The starting design is an 81-residue, largely helical minibinder, and its target is prefoldin subunit alpha from a Nanoarchaeota archaeon. At the outset it has no well-defined placement on the target, so none of its residues can be assigned a partner. All structures and binding outcomes described here come from computation, and none has been measured.

Target sequence: MEEQELMLKLGMYEQQIRQLQQQFQAVDEGITELTSIDFGLDEIKGSTGKEILVQIGRGIFVKAEIRSEDLIVNIGNKNLVKKDVPETKRILREQIVKLESVKKELAEKMDEIQEEAKNMILAAQKE

Starting binder sequence: SEIEEAEELVELLRQLIETLERRIERRGGGDGASDQQRRLILAYLHFQFRLAQQLVDVMRREARRDFRRLRENLRWRIRRA

Backbone model:
Amino acid sequence: MEEQELMLKLGMYEQQIRQLQQQFQAVDEGITELTSIDFGLDEIKGSTGKEILVQIGRGIFVKAEIRSEDLIVNIGNKNLVKKDVPETKRILREQIVKLESVKKELAEKMDEIQEEAKNMILAAQKE
Amino acid sequence: SEIEEAEELVELLRQLIETLERRIERRGGGDGASDQQRRLILAYLHFQFRLAQQLVDVMRREARRDFRRLRENLRWRIRRA
Repeated sequence: MEEQELMLKLGMYEQQIRQLQQQFQAVDEGITELTSIDFGLDEIKGSTGKEILVQIGRGIFVKAEIRSEDLIVNIGNKNLVKKDVPETKRILREQIVKLESVKKELAEKMDEIQEEAKNMILAAQKE
Repeated sequence: SEIEEAEELVELLRQLIETLERRIERRGGGDGASDQQRRLILAYLHFQFRLAQQLVDVMRREARRDFRRLRENLRWRIRRA
């Protein structure tokens, strides 16, 4: 393999890993957000009658009173359904498991590309 | 910590690259198999250096996010009051 071709392939591998790393970060941020929501839902138990602050805009809040422990959940495409806390937490945990699996696949792909780069250099050295 | 270990790796790679580049410059650009092998090794070291930097950047972003998350938990409790 010519030196110029090898250098071009190393650049392509670097760019591929960079794109996968960006996807990995986005998935990880999603997991963090869902995990925070999962913990926050614990505060809904016994909360009927409690006064809370609801954000209606950037830096603007309204006082509100929690009237029900039941949740209104967007399950996709603005489809709102009523769910209780245990069911919502189960759904969140299932999504977290799926996202963890995607993270693992992204990490495996990045490892594969790095191994390809190593093997390409080793093959070139034997020539 | 893992971040410190990754930062140490970045620095070691930087020093190795600089050392190899200086040695190649002092001997002049060659045109044999030995010179081609050195350029290949240098290219691979640069590739590894850039990957190590990406890893450090990811680790730093994750640490900053975790710190922001702790601050947001405090703010969330205040907002619920």

Each round makes one or more substitutions in the running best, initially the starting design, and compares the variant with it.

## Round 1: Q48→N

Q48, in the binder's second helix, has no known partner, and asparagine keeps its amide on a shorter side chain. Predicted binding is weaker. The variant also lacks a reliable placement, so contacts cannot explain the difference, and Q48 stays.

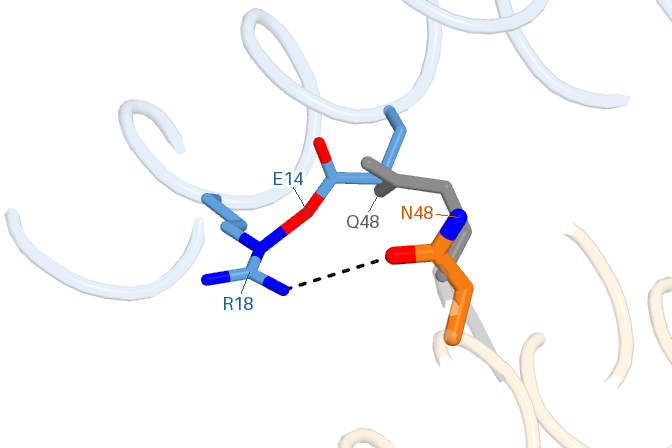
Q48→N near target E14 and R18, with the old binder laid onto the new pose, the old side chain in gray, the new in orange and target residues in blue. Throughout, dashed lines are the polar contacts of just the one model drawn; the text counts only contacts that most of the models share.

## Round 2: F47→L, R50→Q, Q54→D, E62→L

These second-helix substitutions remove an aromatic ring and a positive charge, add an acid at 54 and take one away at 62. None of the old residues has an assignable contact. The modelled interface deteriorates. With the binder still unplaced, no single substitution can be blamed, and the set is discarded.

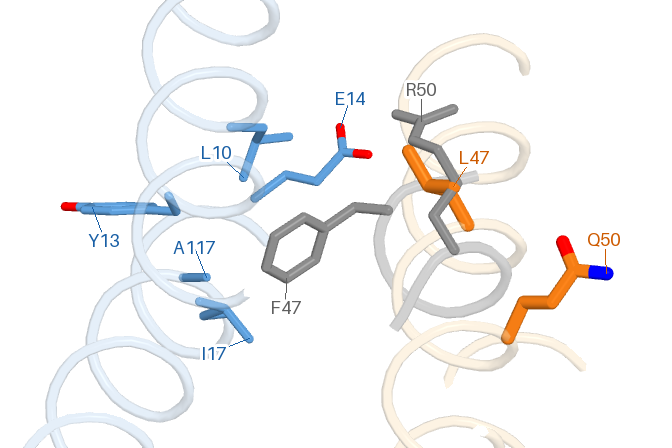
F47→L and R50→Q with target L10, Y13, E14, I17 and A117.

## Round 3: R39→L, V58→W

Binder R39 loses its charge and V58 gains a bulky ring, both at second-helix positions without defined partners. Predicted affinity falls. The added hydrophobic surface yields no settled pose, and the starting design remains the running best.

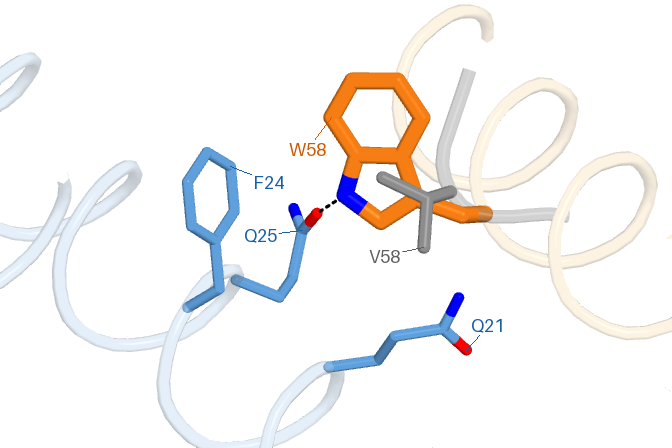
V58→W beside target Q21, F24 and Q25.

## Round 4: L40→P

Proline replaces L40, another second-helix residue with no established contact. The substitution is predicted to be harmful and is dropped. The pose stays uncertain, but proline cannot donate a backbone hydrogen bond and may disturb the helix.

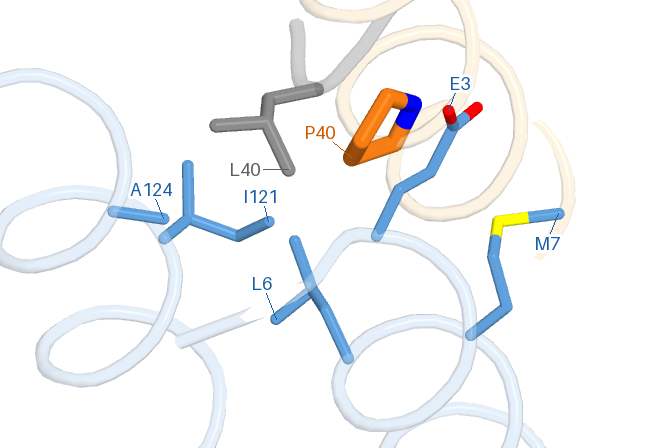
L40→P among target E3, L6, M7, I121 and A124.

## Round 5: Q54→S, A81→V

Binder Q54 shrinks to serine, while A81, at the end of the terminal loop, grows to valine. Neither old residue has a known partner. The modelled interface improves, and the variant becomes the running best.

The binder now has a defined pose, with its second helix lying along the target's N-terminal helix. S54 hydrogen-bonds to target Q21, whereas V81 makes no consistent contact. A small polar side chain plausibly lets the helices approach while satisfying the target's amide, though the two substitutions are not tested separately.

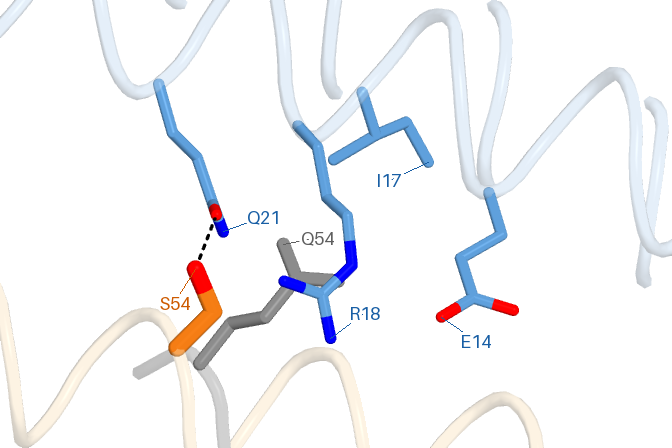
Q54→S with target E14, I17, R18 and Q21.

## Round 6: R39→P, Q48→N

Binder R39 forms a salt bridge with target E3, and binder Q48 hydrogen-bonds to target Q114. With proline and asparagine in their places, the modelled interaction gets much weaker. The defined pose is lost and both are rejected. Proline removes the charge and may distort the helix, while asparagine, already unfavorable alone, may be too short to reach across.

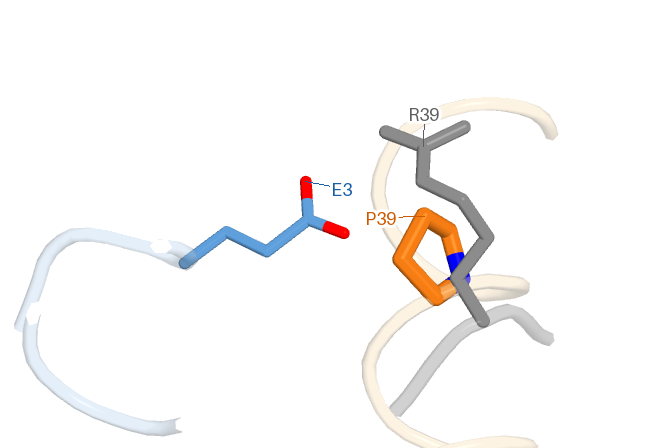
R39→P near target E3.

## Round 7: Q36→Y, S54→T

Tyrosine replaces binder Q36, which rests against target E3, and threonine replaces S54, the hydrogen-bond partner of target Q21. Predicted affinity falls sharply, and the variant has no dependable placement. Threonine keeps the hydroxyl, but its extra methyl could crowd a close approach, or the rigid ring at 36 could fit poorly. Neither is kept.

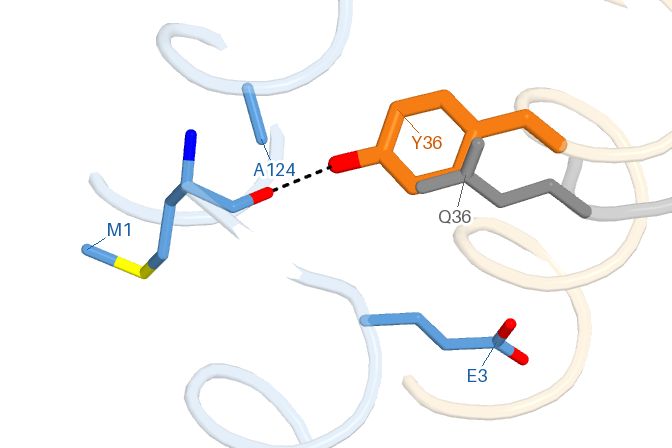
Q36→Y with target M1, E3 and A124.

## Round 8: R39→M, R50→N, R61→H, R65→W

Four second-helix arginines are replaced together. R39, R50 and R65 form salt bridges with target E3, E14 and E29 respectively, and R61 lies against target Q25 and hydrogen-bonds to it. Predicted binding is weaker, and the running best is unchanged. The pose becomes uncertain, probably because positive charge is stripped from a surface facing a line of glutamates, although the individual costs are unknown.

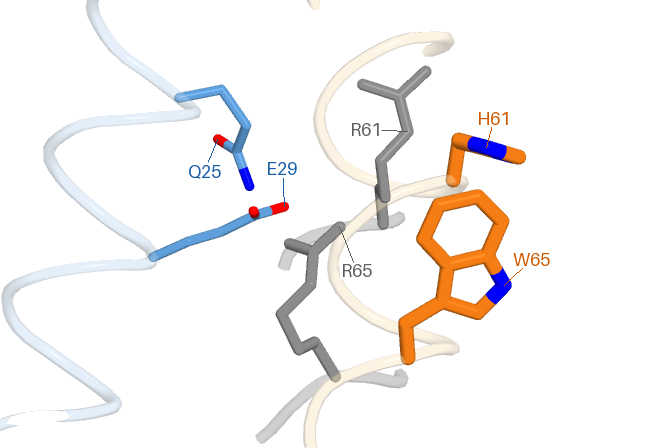
R65→W and R61→H opposite target Q25 and E29.

## Round 9: W76→R, I78→W

Binder W76, near the end of the second helix, leans on L53 in a target strand, and I78, in the following loop, only grazes that leucine. Changing them to arginine and tryptophan leaves predicted affinity essentially level. R76 finds no regular partner, while W78 settles against target E43 and I52. One ring's gain may offset the other's loss, and the pair is not adopted.

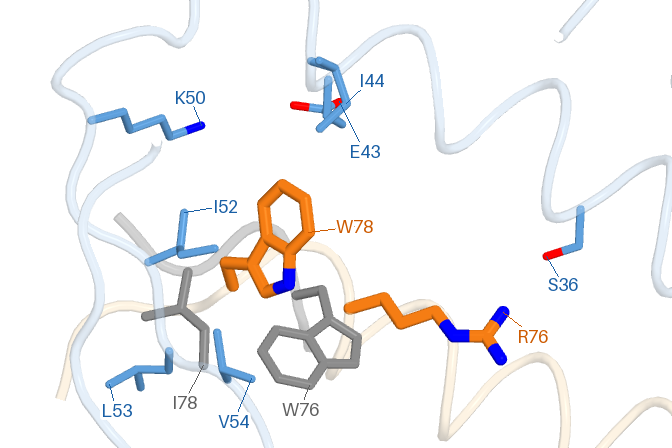
I78→W and W76→R near target E43, I44, I52 and L53.

## Round 10: A43→S, R79→L

Serine replaces binder A43, which sits against target M7, and leucine replaces loop residue R79, which brushes target E51. The modelled interface deteriorates, and both are set aside. No clear pose remains. A hydroxyl may suit the methionine poorly, and leucine offers a glutamate no complementary charge, so either could contribute.

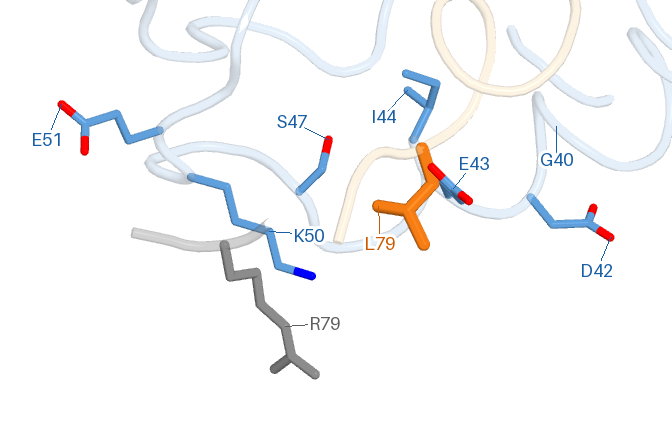
R79→L near target D42, E43, K50 and E51, with the variant laid onto the earlier design's pose.

## Round 11: R50→H

Binder R50 both lies along target E14 and forms a salt bridge with it. Histidine here is predicted to be harmful, and the binder loses its defined placement. Because this substitution stands alone, it points directly to the value of the arginine, which stays. Histidine is shorter and mostly uncharged at neutral pH, so it probably cannot maintain the pairing.

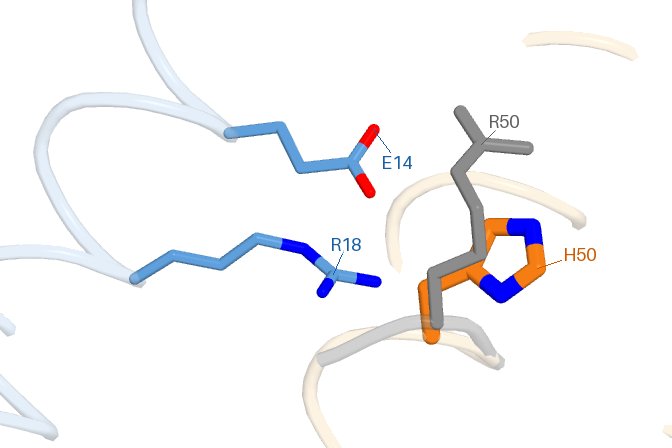
R50→H with target E14 and R18.

## Round 12: F47→A, R50→A

Binder F47 nestles among target L10, Y13, E14 and A117, and R50, one turn along, pairs with the same glutamate. When both are cut back to alanine, predicted binding is far weaker and the pose is no longer resolved. The likely cause is the joint loss of a ring spanning the target's terminal helices and its neighboring salt bridge. Both original residues are retained.

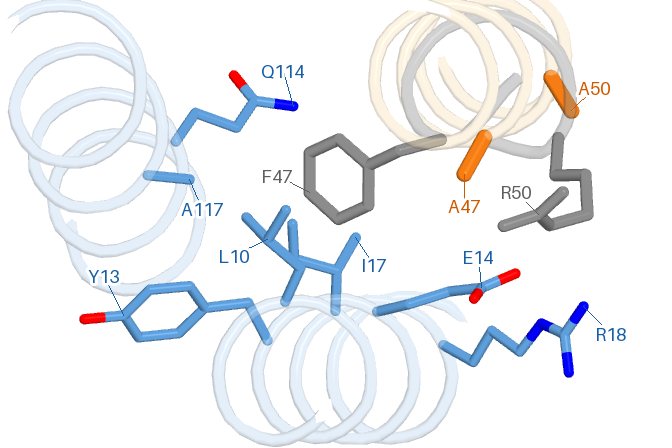
F47→A and R50→A with target L10, Y13, E14 and A117.

## Round 13: R61→L

Leucine replaces binder R61, which touches and hydrogen-bonds to target Q25. The modelled interaction gets weaker, so R61 remains. The variant cannot be placed reliably. Leucine's side chain cannot hydrogen-bond to an amide, which may matter in this pose, as may the loss of positive charge near an acidic surface.

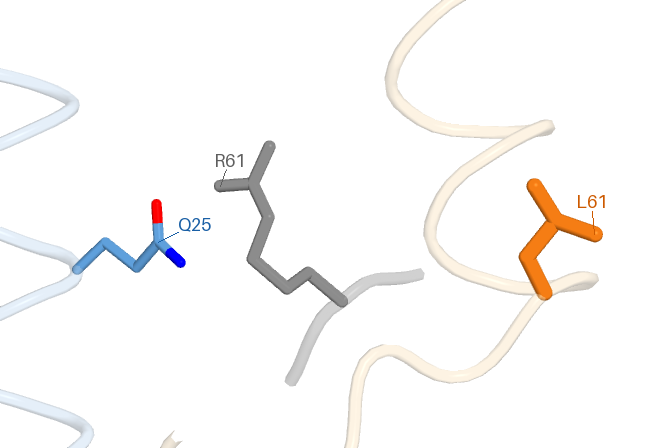
R61→L beside target Q25, with the variant laid onto the earlier design's pose.

## Round 14: L40→A, I78→A

Binder L40 rests on target L6, while I78 makes only glancing contact with target L53. With alanine at both, predicted affinity drops steeply, the placement becomes uncertain, and the variant is discarded. Lost hydrophobic contact at 40 seems the likelier cause, given how little I78 touches, but the pair is not separated.

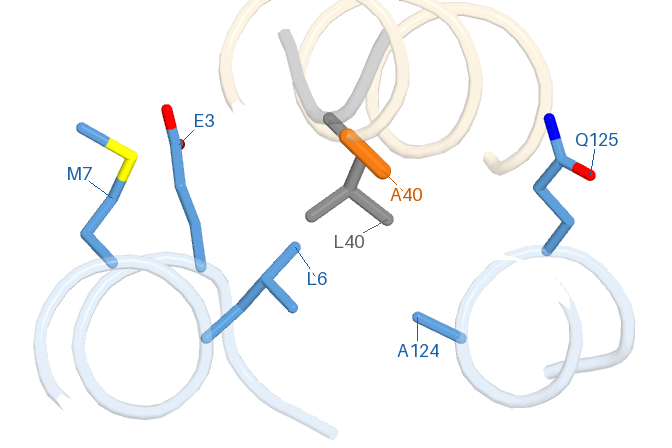
L40→A with target E3, L6, M7, A124 and Q125.

## Round 15: D66→L

Binder D66, in the later part of the second helix, just reaches target T32 and becomes leucine. Predicted binding is stronger, and this is the new running best.

L66 lies against target E29, T32 and E33. The substitution probably removes an unwelcome negative charge between two glutamates and supplies a surface for their aliphatic stems. The pose also shifts: binder L40 meets target A124, S54 meets target R18, and binder L51 gains a backbone hydrogen bond with target Q21. Meanwhile R61 loses its hydrogen bond to target Q25 and R65 its hold on target E29, so those links appear dispensable in this arrangement.

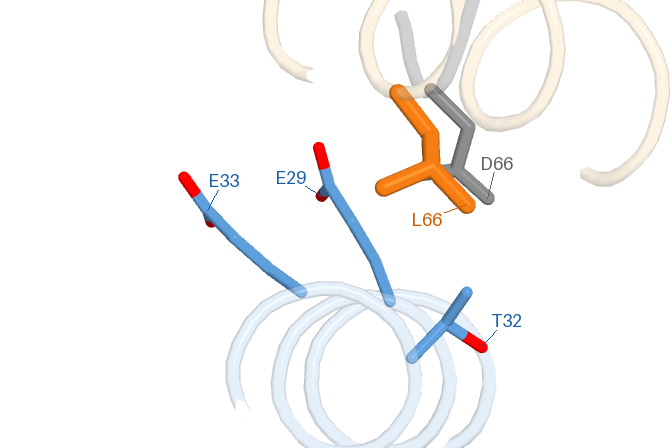
D66→L with target E29, T32 and E33, the old binder laid onto the new pose.

## Round 16: F47→V, R79→L

Binder F47 still sits among target L10, Y13, E14 and A117, and R79 now rests on target L53. They become valine and leucine. The modelled interface deteriorates markedly, no firm pose survives, and neither is carried forward. Valine probably cannot fill the ring's space and is a poorer helix former. R79→L, however, also appears in round 10 and may share the responsibility.

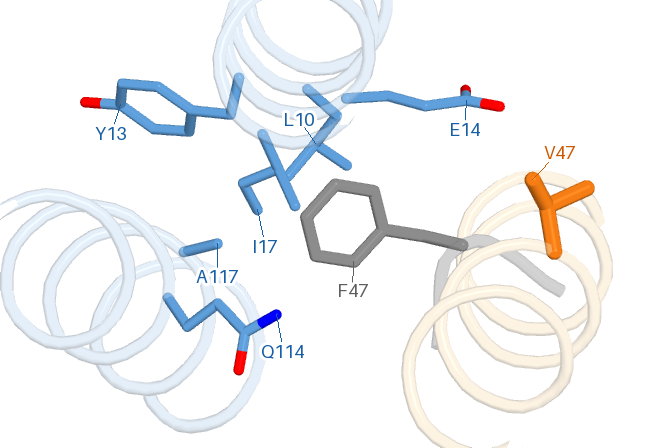
F47→V among target L10, Y13, E14, I17 and A117.

## Round 17: R80→Q

Glutamine replaces loop residue R80, which forms a salt bridge with target E43 but also lies near the positively charged target K50. The substitution is predicted to be harmless, with no clear benefit, and the running best keeps R80.

Q80 has no lasting contact. Instead, binder R77 takes up the salt bridge with target E43 and W76 meets target I44, while binder E62 leaves target Q25. A substitute arginine and relief from repulsion may make up for what is lost.

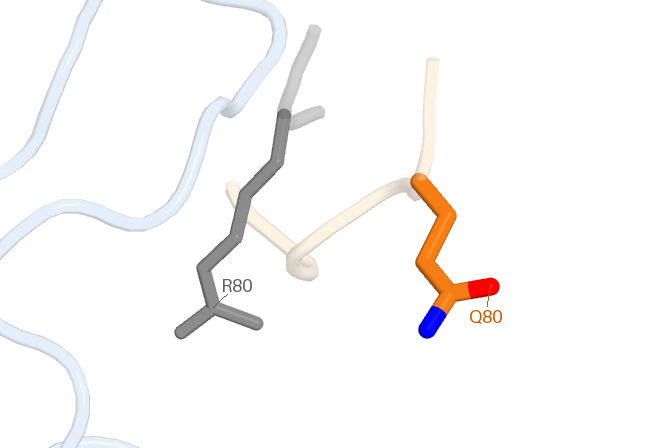
R80→Q with the old binder laid onto the new pose and no target residue close enough to be drawn.

## Round 18: E62→T

Binder E62 lies against target Q25, with its carboxylate close to that of target E29. On its replacement by threonine, predicted affinity rises, and the variant takes over as the running best.

T62 touches target E29, and binder R65 regains its salt bridge to that glutamate. Farther along, binder R75 meets target F61 and W76 meets target I44, while V81 loses a contact with target E51. As at position 66, removing an acid that faces an acid is the likely benefit.

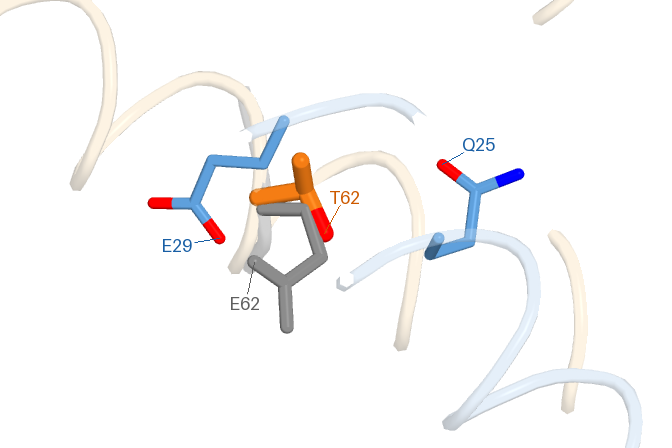
E62→T with target Q25 and E29.

## Round 19: Q36→R, Q37→N, A43→M, R79→Q

Three of these positions lie early in the binder's second helix. Q36 skims target E3, Q37 makes backbone-mediated hydrogen bonds with target Q125, and A43 sits against target M7. In the loop, R79 lightly touches target E51 and I52. The modelled interaction gets stronger, and all four substitutions are kept.

R36 hydrogen-bonds to the backbone of target M1 and A124 and forms a salt bridge with target E127, linking the target's two ends. M43 spreads across target E3, L6, M7 and L10. N37 retains only faint contact with target Q125, and Q79 is as peripheral as its predecessor. Binder L40 trades target L6 for Q125, while binder I41 and Y44 leave target Q125 and A117 respectively. R36 and M43 are plausible sources of the gain, but neither is tested alone.

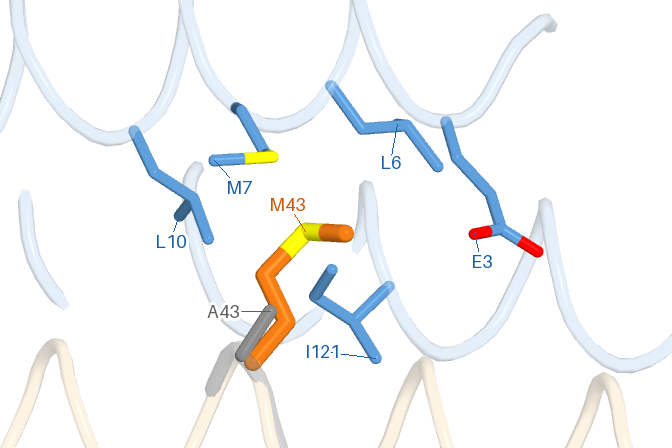
A43→M with target E3, L6, M7, L10 and I121.

## The resulting design

The best design overall is that of round 19, carrying Q36→R, Q37→N, A43→M, Q54→S, E62→T, D66→L, R79→Q and A81→V. Its predicted binding is far stronger than that of the start, and its modelled interface is well defined.

Final binder sequence: SEIEEAEELVELLRQLIETLERRIERRGGGDGASDRNRRLILMYLHFQFRLAQSLVDVMRRTARRLFRRLRENLRWRIQRV

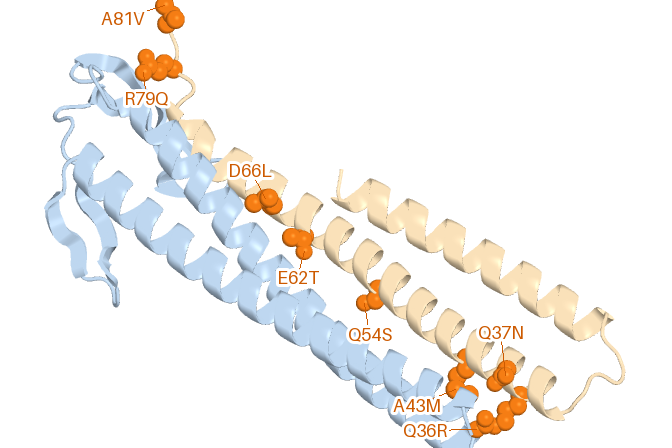
The whole final complex, with the target in pale blue, the binder in pale orange and side chains that differ from the start as orange spheres.

## What the target wants from a binder

The predictions favor a long helix that is hydrophobic where it meets the target's paired terminal helices. Binder L40, M43, Y44 and F47 cover a patch that includes target L6, M7, L10, Y13, A117, I121 and A124, and binder L51 extends it to target I17. Large side chains appear to suit 40, 43 and 47, although the evidence comes mostly from combined substitutions.

Along this stretch, the models favor arginines that reach target acids: R36 to E127, R39 to E3 and, best supported, R50 to E14. They also favor glutamine at binder 48, facing target Q114, and a small polar serine at 54, facing target Q21.

Opposite target E29 and E33, uncharged T62 and L66 are preferred to acids, and nearby binder R65 and R69 supply salt bridges. Binder R61 is preferred to leucine, although its hydrogen bond does not persist. The binder's tail adds contacts through R75, W76 and R77, but seems more tolerant, since some substitutions at 76, 78 and 80 leave predicted binding about unchanged.

The predictions argue against proline early in the binding helix, trimming the hydrophobic side chains, shortening Q48, giving up the charge at 50, and placing acids opposite the target's glutamates.